Interviewer: The target is the HTH LytTR-type domain-containing protein from Intestinibaculum porci, with this sequence: MMKIIDMNQMKEIKLEKHEIIYTESYLNTLHIYTAKAHYTIKGHLPAFCEQASLVRVHESYAINLRYLYDFDNHDVFLLNYDVRLPIGITYRTTFQDAYKHYFEE

The starting minibinder is: GKEEIRAIVEEIEKNKDRYTAEDFDIAAEIFERLADIIAERFKGGKGRYSRARVRRVLKRFAKLVGNPKLSLKKRRNVLASLILIAQHLLRKA

Structure prediction before any mutation:
């Protein structure tokens, strides 16, 4: 369980790692998307990925492999939001290794 | 029908934490058959929900569930993801 300060509600929220579907980094903030809500916090994506056990797929995006629907060489497709996120060229190996470790090893 | 498929998926979800290797093999075979049935509900679908893509996604995960080289914990995690995918697709159908 994680505790975050949601900038929209200006209060502390308890968040389980398994609830997080994906996260977007924008202007020193992180947008955290769950099935129930969208939260916004101050933070940096690399540190948050480690804290939340997310897989970075792009300079601006990290995903929870629990919610992976499909992917190709260019994009990941996630459940719930029907979101299509790009896989950054420099993150292709990172994503492929994480996918293999999570599903195939 | 759709309600029968949903009931099958829910029963698997309820019991997956107690599955032996044989149970995972059976579940994989069930999802291989469900993949074809579910995909037919997307006959006119496009993009990520085309019939071909739906079938391929479901069979990919089913194959992993049935892979004897994976630990039981890993097969359970893969099955949990497959269940989420199937439930999502049934809502879309």
């Amino acid at each position: 369980m994680m505790k975050i300060i949601d900038m929209n509600q200006m209060k502390e929220i308890k968040l389980e790692k398994h609830e997080i579907i994906y996260t977007e980094s924008y202007l020193n903030t992180l947008h955290i998307y769950t099935a129930k809500a969208h939260y916004t916090i101050k933070g940096h994506l690399p540190a948050f990925c480690e804290q939340a056990s997310l897989v970075r797929v792009h300079e601006s995006y990290a995903i929870n492999l629990r919610y992976l629907y499909d992917f190709d060489n260019h994009d990941v497709f996630l459940l719930n939001y029907d979101v299509r996120l790009p896989i950054g060229i420099t993150y292709r190996t990172t994503f492929q290794d994480a996918y293999k470790h999570y599903f195939e090893e | 029908g759709k309600e029968e498929i949903r009931a099958i998926v829910e029963e698997i979800e309820k019991n997956k934490d107690r599955y032996t290797a044989e149970d995972f093999d059976i579940a994989a075979e069930i999802f291989e058959r469900l993949a074809d049935i579910i995909a037919e509900r997307f006959k006119g679908g496009k993009g990520r929900y085309s019939r071909a893509r739906v079938r391929r996604v479901l069979k990919r995960f089913a194959k992993l569930v049935g892979n004897p080289k994976l630990s039981l914990k890993k097969r359970r995690n893969v099955l949990a993801s497959l269940i989420l995918i199937a439930q999502h697709l049934l809502r879309k159908a």

Designer: All structures and binding effects here are computed predictions, not experimental measurements.

Interviewer: In the first round, would you expect the replacement K74L to loosen the binder's hold?

Designer: Yes, the predicted hold loosens greatly. Lys74, in the binder's fourth helix, hydrogen-bonds to the target's His101 backbone and lies against its Tyr102, Phe103 and Glu105. Leucine's side chain cannot make that bond, which may matter, but the variant cannot be placed reliably on the target. The starting design remains the parent, the best so far.

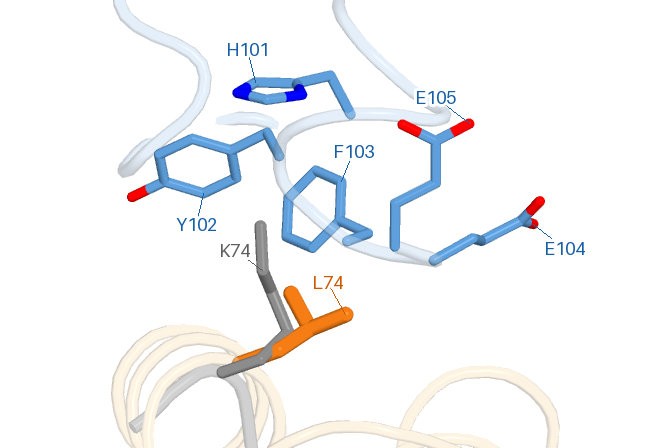
K74L is overlaid on the parent's pose, with the old side chain gray, the new one orange and target residues His101 to Glu105 blue. Throughout, dashed lines are the polar contacts of just the one model drawn; the text goes by what most predictions agree on, which may be fewer bonds.

Interviewer: Would N77R help or hurt the interaction?

Designer: It is predicted to help. The binder's Asn77, also in helix 4, has no stable target contact, whereas arginine rests against target Tyr102 and hydrogen-bonds to its backbone. The longer side chain probably spans a gap that asparagine cannot. This variant becomes the parent.

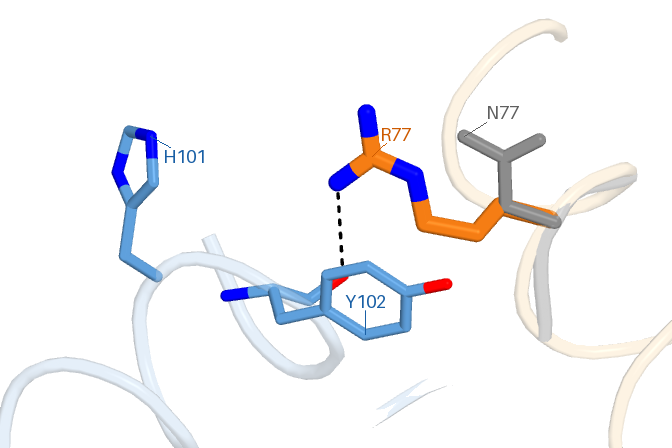
N77R is shown with target His101 and Tyr102.

Interviewer: What is the net effect of S81L on that parent?

Designer: A large loss in predicted binding. Serine and leucine at this helix 4 position both touch target Phe103. Elsewhere, some contacts form, but the binder's loop residues Arg48 and Tyr49 lose some of theirs. Leucine's bulk may shift how the binder sits.

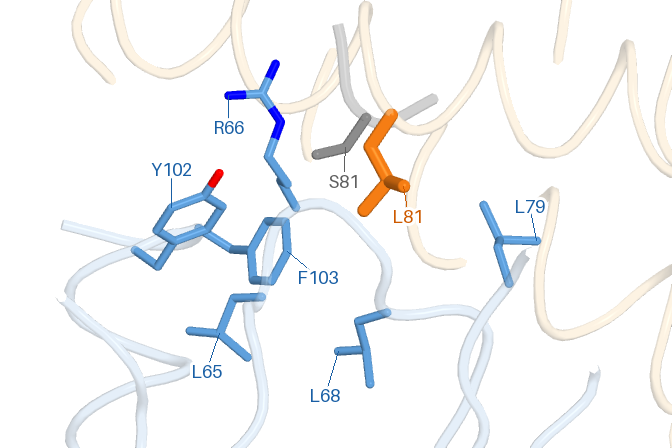
S81L is shown with target residues including Leu68, Leu79 and Phe103.

Interviewer: Would you expect R77K to loosen the hold?

Designer: No, the modelled hold is about the same. Lysine still leans on target Tyr102 but lacks arginine's bond to its backbone, which binder Lys74 now supplies. Either long, positive side chain seems to suit this spot. The parent keeps Arg77.

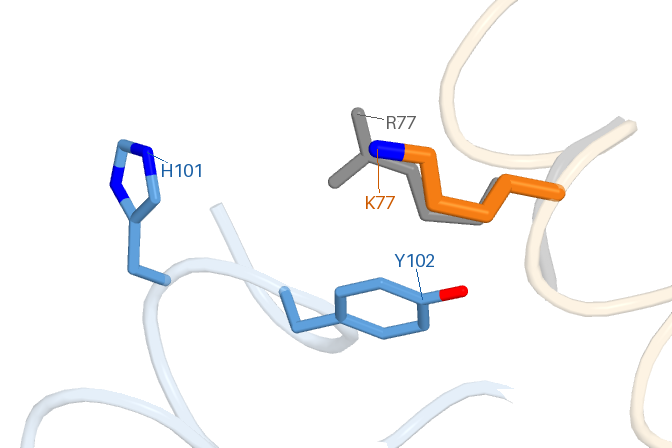
R77K appears beside target His101 and Tyr102.

Interviewer: Would F61P/I85M help or hurt?

Designer: It is predicted to hurt badly. In binder helix 3, Phe61 touches target Phe103, while proline loses that contact and may distort the helix. In helix 4, Ile85 sits against target Tyr69 and Leu79, and methionine trades Tyr69 for Phe103. Binder Arg48 also loses contacts. Neither replacement can be blamed alone.

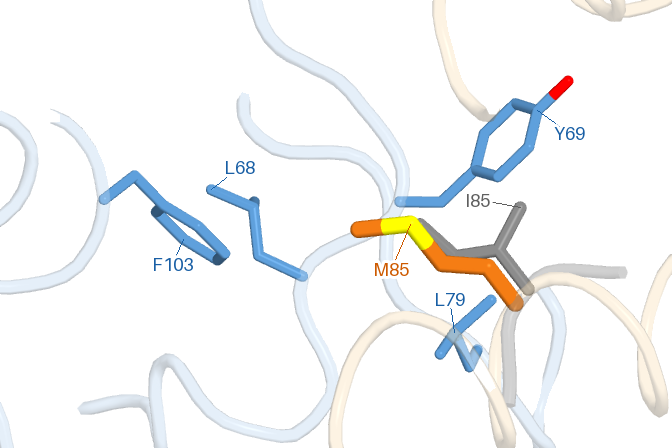
I85M is shown with target Leu68, Tyr69, Leu79 and Phe103.

Interviewer: What is the net effect of Y49M?

Designer: A large computed loss. The binder's Tyr49 touches and hydrogen-bonds to target Asp82. Methionine has no hydroxyl for that bond and settles against target Tyr69, while binder Arg48 loses its backbone bond and packing there. Tyrosine may therefore help position the whole loop.

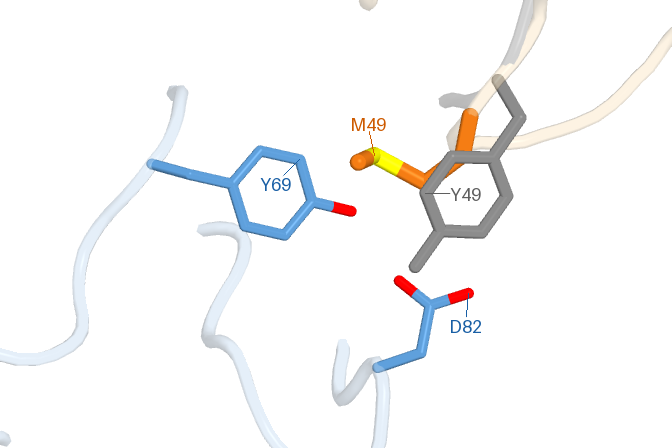
Y49M appears with target Tyr69 and Asp82.

Interviewer: Would you expect R60F/K92E to loosen the hold?

Designer: Yes, the prediction is much looser. Binder Arg60 in helix 3 and Lys92 in helix 4 form salt bridges with target Asp70 and Asp82, respectively. Phenylalanine meets target Tyr99 instead, and glutamate finds no lasting partner. Losing charge pairing with these acidic residues is a likely cause, though each replacement's share is unknown.

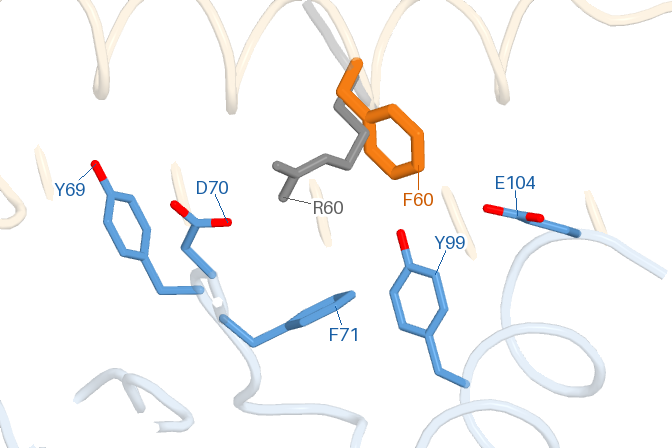
R60F is shown with target residues including Asp70 and Tyr99.

Interviewer: Would L70W/L84M help or hurt?

Designer: It hurts predicted binding. At binder loop position 70, tryptophan touches target Glu104, as leucine does. At position 84 in helix 4, methionine exchanges leucine's contact with target Arg66 for Tyr67 and Leu79. These contacts neither explain the loss nor single out a replacement.

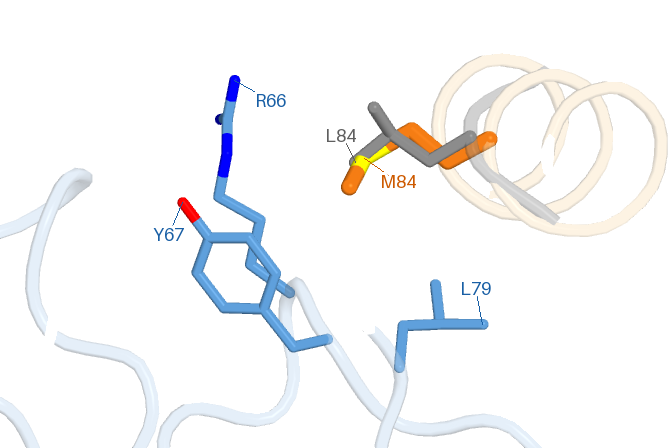
L84M appears with target Arg66, Tyr67 and Leu79.

Interviewer: What does S81E do to binding overall?

Designer: It gives a predicted net loss. Glutamate keeps serine's contact with target Phe103, but brings bulk and charge next to that ring. Since leucine also fares poorly, I infer that this position prefers a small side chain.

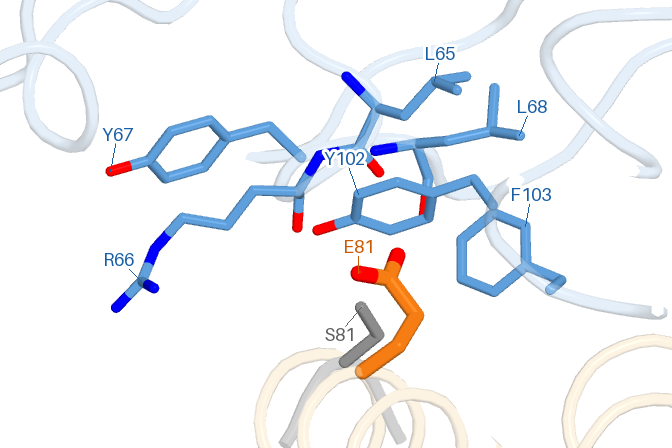
S81E is shown with target residues including Arg66, Tyr102 and Phe103.

Interviewer: Would you expect L64V to loosen the hold?

Designer: Yes, the computed hold loosens. Leu64 in binder helix 3 reaches target Glu104, while the shorter valine meets target Phe103. New hydrogen bonds appear elsewhere, but binder Leu70 loses target Glu104, and binder Lys74 loses target Phe103. Valine, which also suits helices less well, may unsettle this patch.

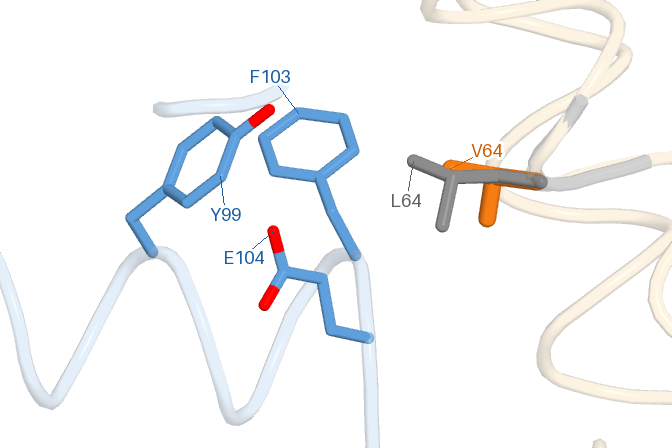
L64V appears with target Tyr99, Phe103 and Glu104.

Interviewer: Would Y49R/R77M help or hurt?

Designer: It hurts the modelled interaction severely. Arginine at binder position 49 loses tyrosine's bond to target Asp82 and gains no stable contact, while binder Arg48 lets go of target Tyr69 and Phe77. Methionine still touches target Tyr102, but without the backbone bond. The loop disruption resembles that with Y49M, though either replacement could contribute.

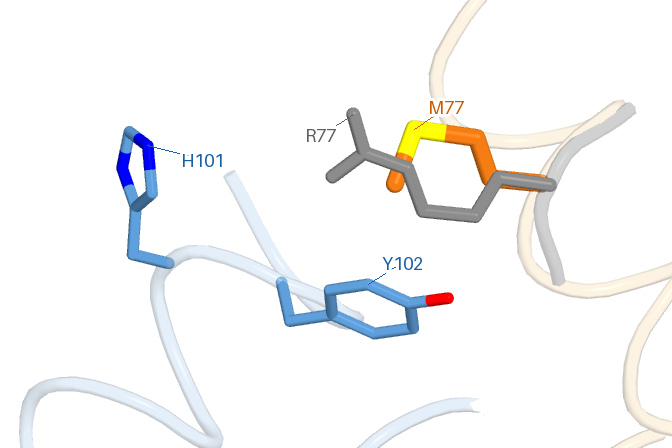
R77M is shown beside target His101 and Tyr102.

Interviewer: What is the net effect of K74F?

Designer: A loss in predicted binding. Phenylalanine stays against target Tyr102 and Glu105, but gives up lysine's contact with Phe103 and its bond to the His101 backbone. A ring seems a poor substitute for a charged hydrogen-bond donor near the target's acidic end.

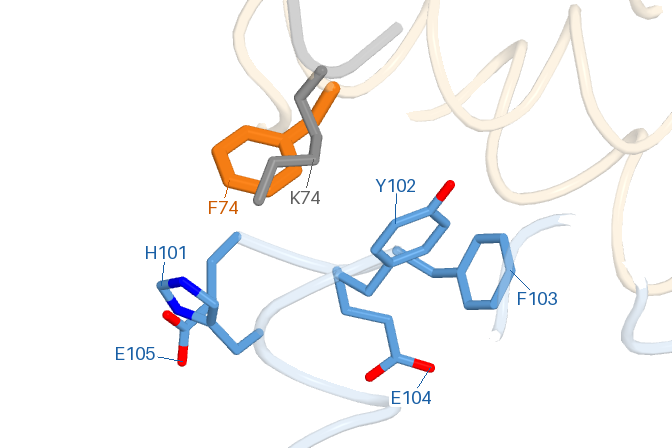
K74F appears with target His101 to Glu105.

Interviewer: Would you expect R53F to loosen the hold?

Designer: Yes, it is predicted to loosen sharply. Arg53 in binder helix 3 forms a salt bridge with target Asp70. Phenylalanine lies against target Tyr69 and Asp70 but cannot pair with the charge, and binder Arg48 loses its grip on Tyr69. The salt bridge may also steady the nearby loop.

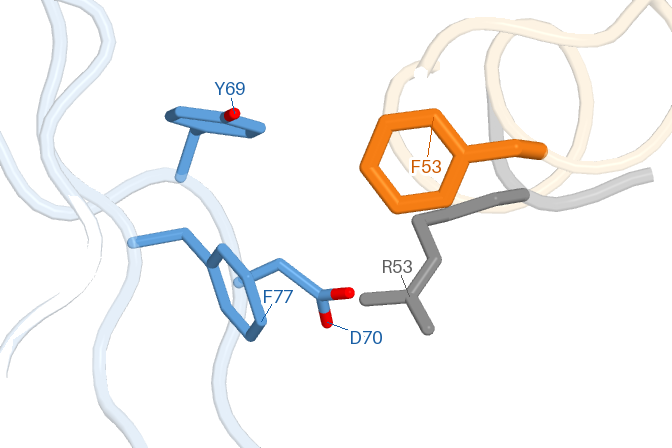
R53F is shown with target Tyr69, Asp70 and Phe77.

Interviewer: Would R53Q/K74Q help or hurt?

Designer: It greatly hurts computed binding. At binder position 53, the salt bridge to target Asp70 becomes a neutral hydrogen bond. At binder position 74, the bond moves from the target's His101 backbone to its Glu105 backbone, and contact with its Tyr102 and Phe103 disappears. Polarity without charge appears insufficient, although this round cannot separate the sites.

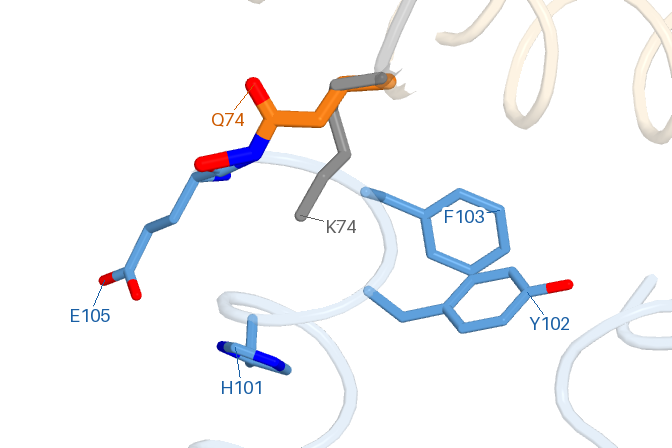
K74Q appears with target His101, Tyr102, Phe103 and Glu105.

Interviewer: What is the net effect of R48W/F61K?

Designer: A predicted net gain. In the binder's loop, tryptophan keeps arginine's backbone bond to target Tyr69 and its contact with target Phe77. It gives up bonds to the target's Asp82 and Val83 backbones, but spreads across its Asp70, Phe71, Asp72 and Arg84. Binder Tyr49 now also touches target Phe77. At binder position 61, lysine meets target Phe103, as phenylalanine does. The broad indole ring plausibly fits its patch better, but neither replacement is tested alone. Both enter the new parent.

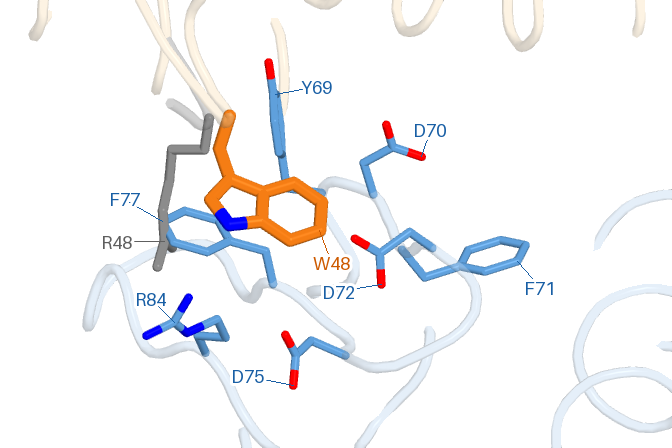
R48W is shown with target residues including Tyr69, Phe71, Phe77 and Arg84.

Interviewer: Would you expect K74F to loosen this parent's hold?

Designer: Yes, the predicted hold loosens again. Phenylalanine touches only target Glu105, losing lysine's bond to the target's His101 backbone and its contacts with Tyr102 and Phe103. The preference for lysine seems to persist in this background, and the parent stays unchanged.

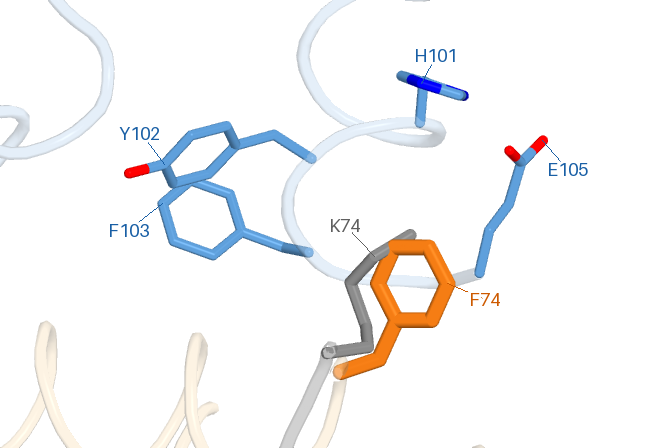
K74F appears with target His101, Tyr102, Phe103 and Glu105.

Interviewer: Which design is best overall?

Designer: The one carrying R48W/F61K/N77R, which has a confidently modelled interface and is predicted to bind far better than the start: GKEEIRAIVEEIEKNKDRYTAEDFDIAAEIFERLADIIAERFKGGKGWYSRARVRRVLKRKAKLVGNPKLSLKKRRRVLASLILIAQHLLRKA

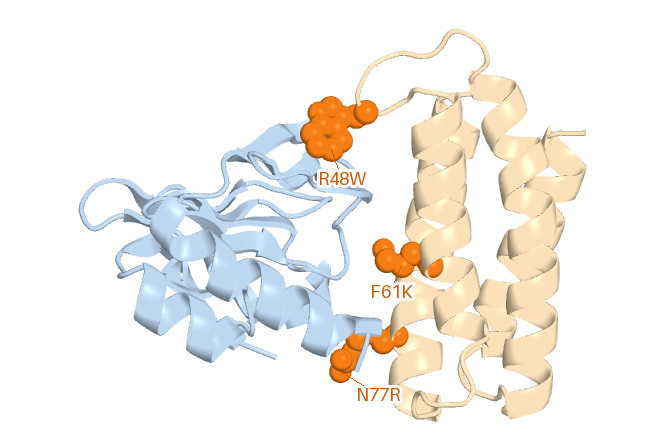
The final complex shows the target in pale blue and the binder in pale orange, with side chains that differ from the start as orange spheres.

Interviewer: What does this target want from a binder?

Designer: The predictions favor aromatic residues in the binder's loop, with Trp48 spread over the target's Phe71, Phe77 and Arg84, and Tyr49 bonded to its Asp82. They favor positive partners for the target's acids: binder Arg53 and Arg60 for Asp70, and binder Lys92 for Asp82. Binder Val57, Ile85 and Leu89 provide nonpolar contact around target Tyr69. Of these binder positions, only 49 and 53 are tested singly.

Near the target's end, the predictions favor lysine at binder position 74, arginine or lysine at 77, leucine at 64 and a small serine at 81. They disfavor bulk at 81, losing the tyrosine at 49, and trading the positive side chains at 53 or 74 for hydrophobic ones, even when those still touch the target.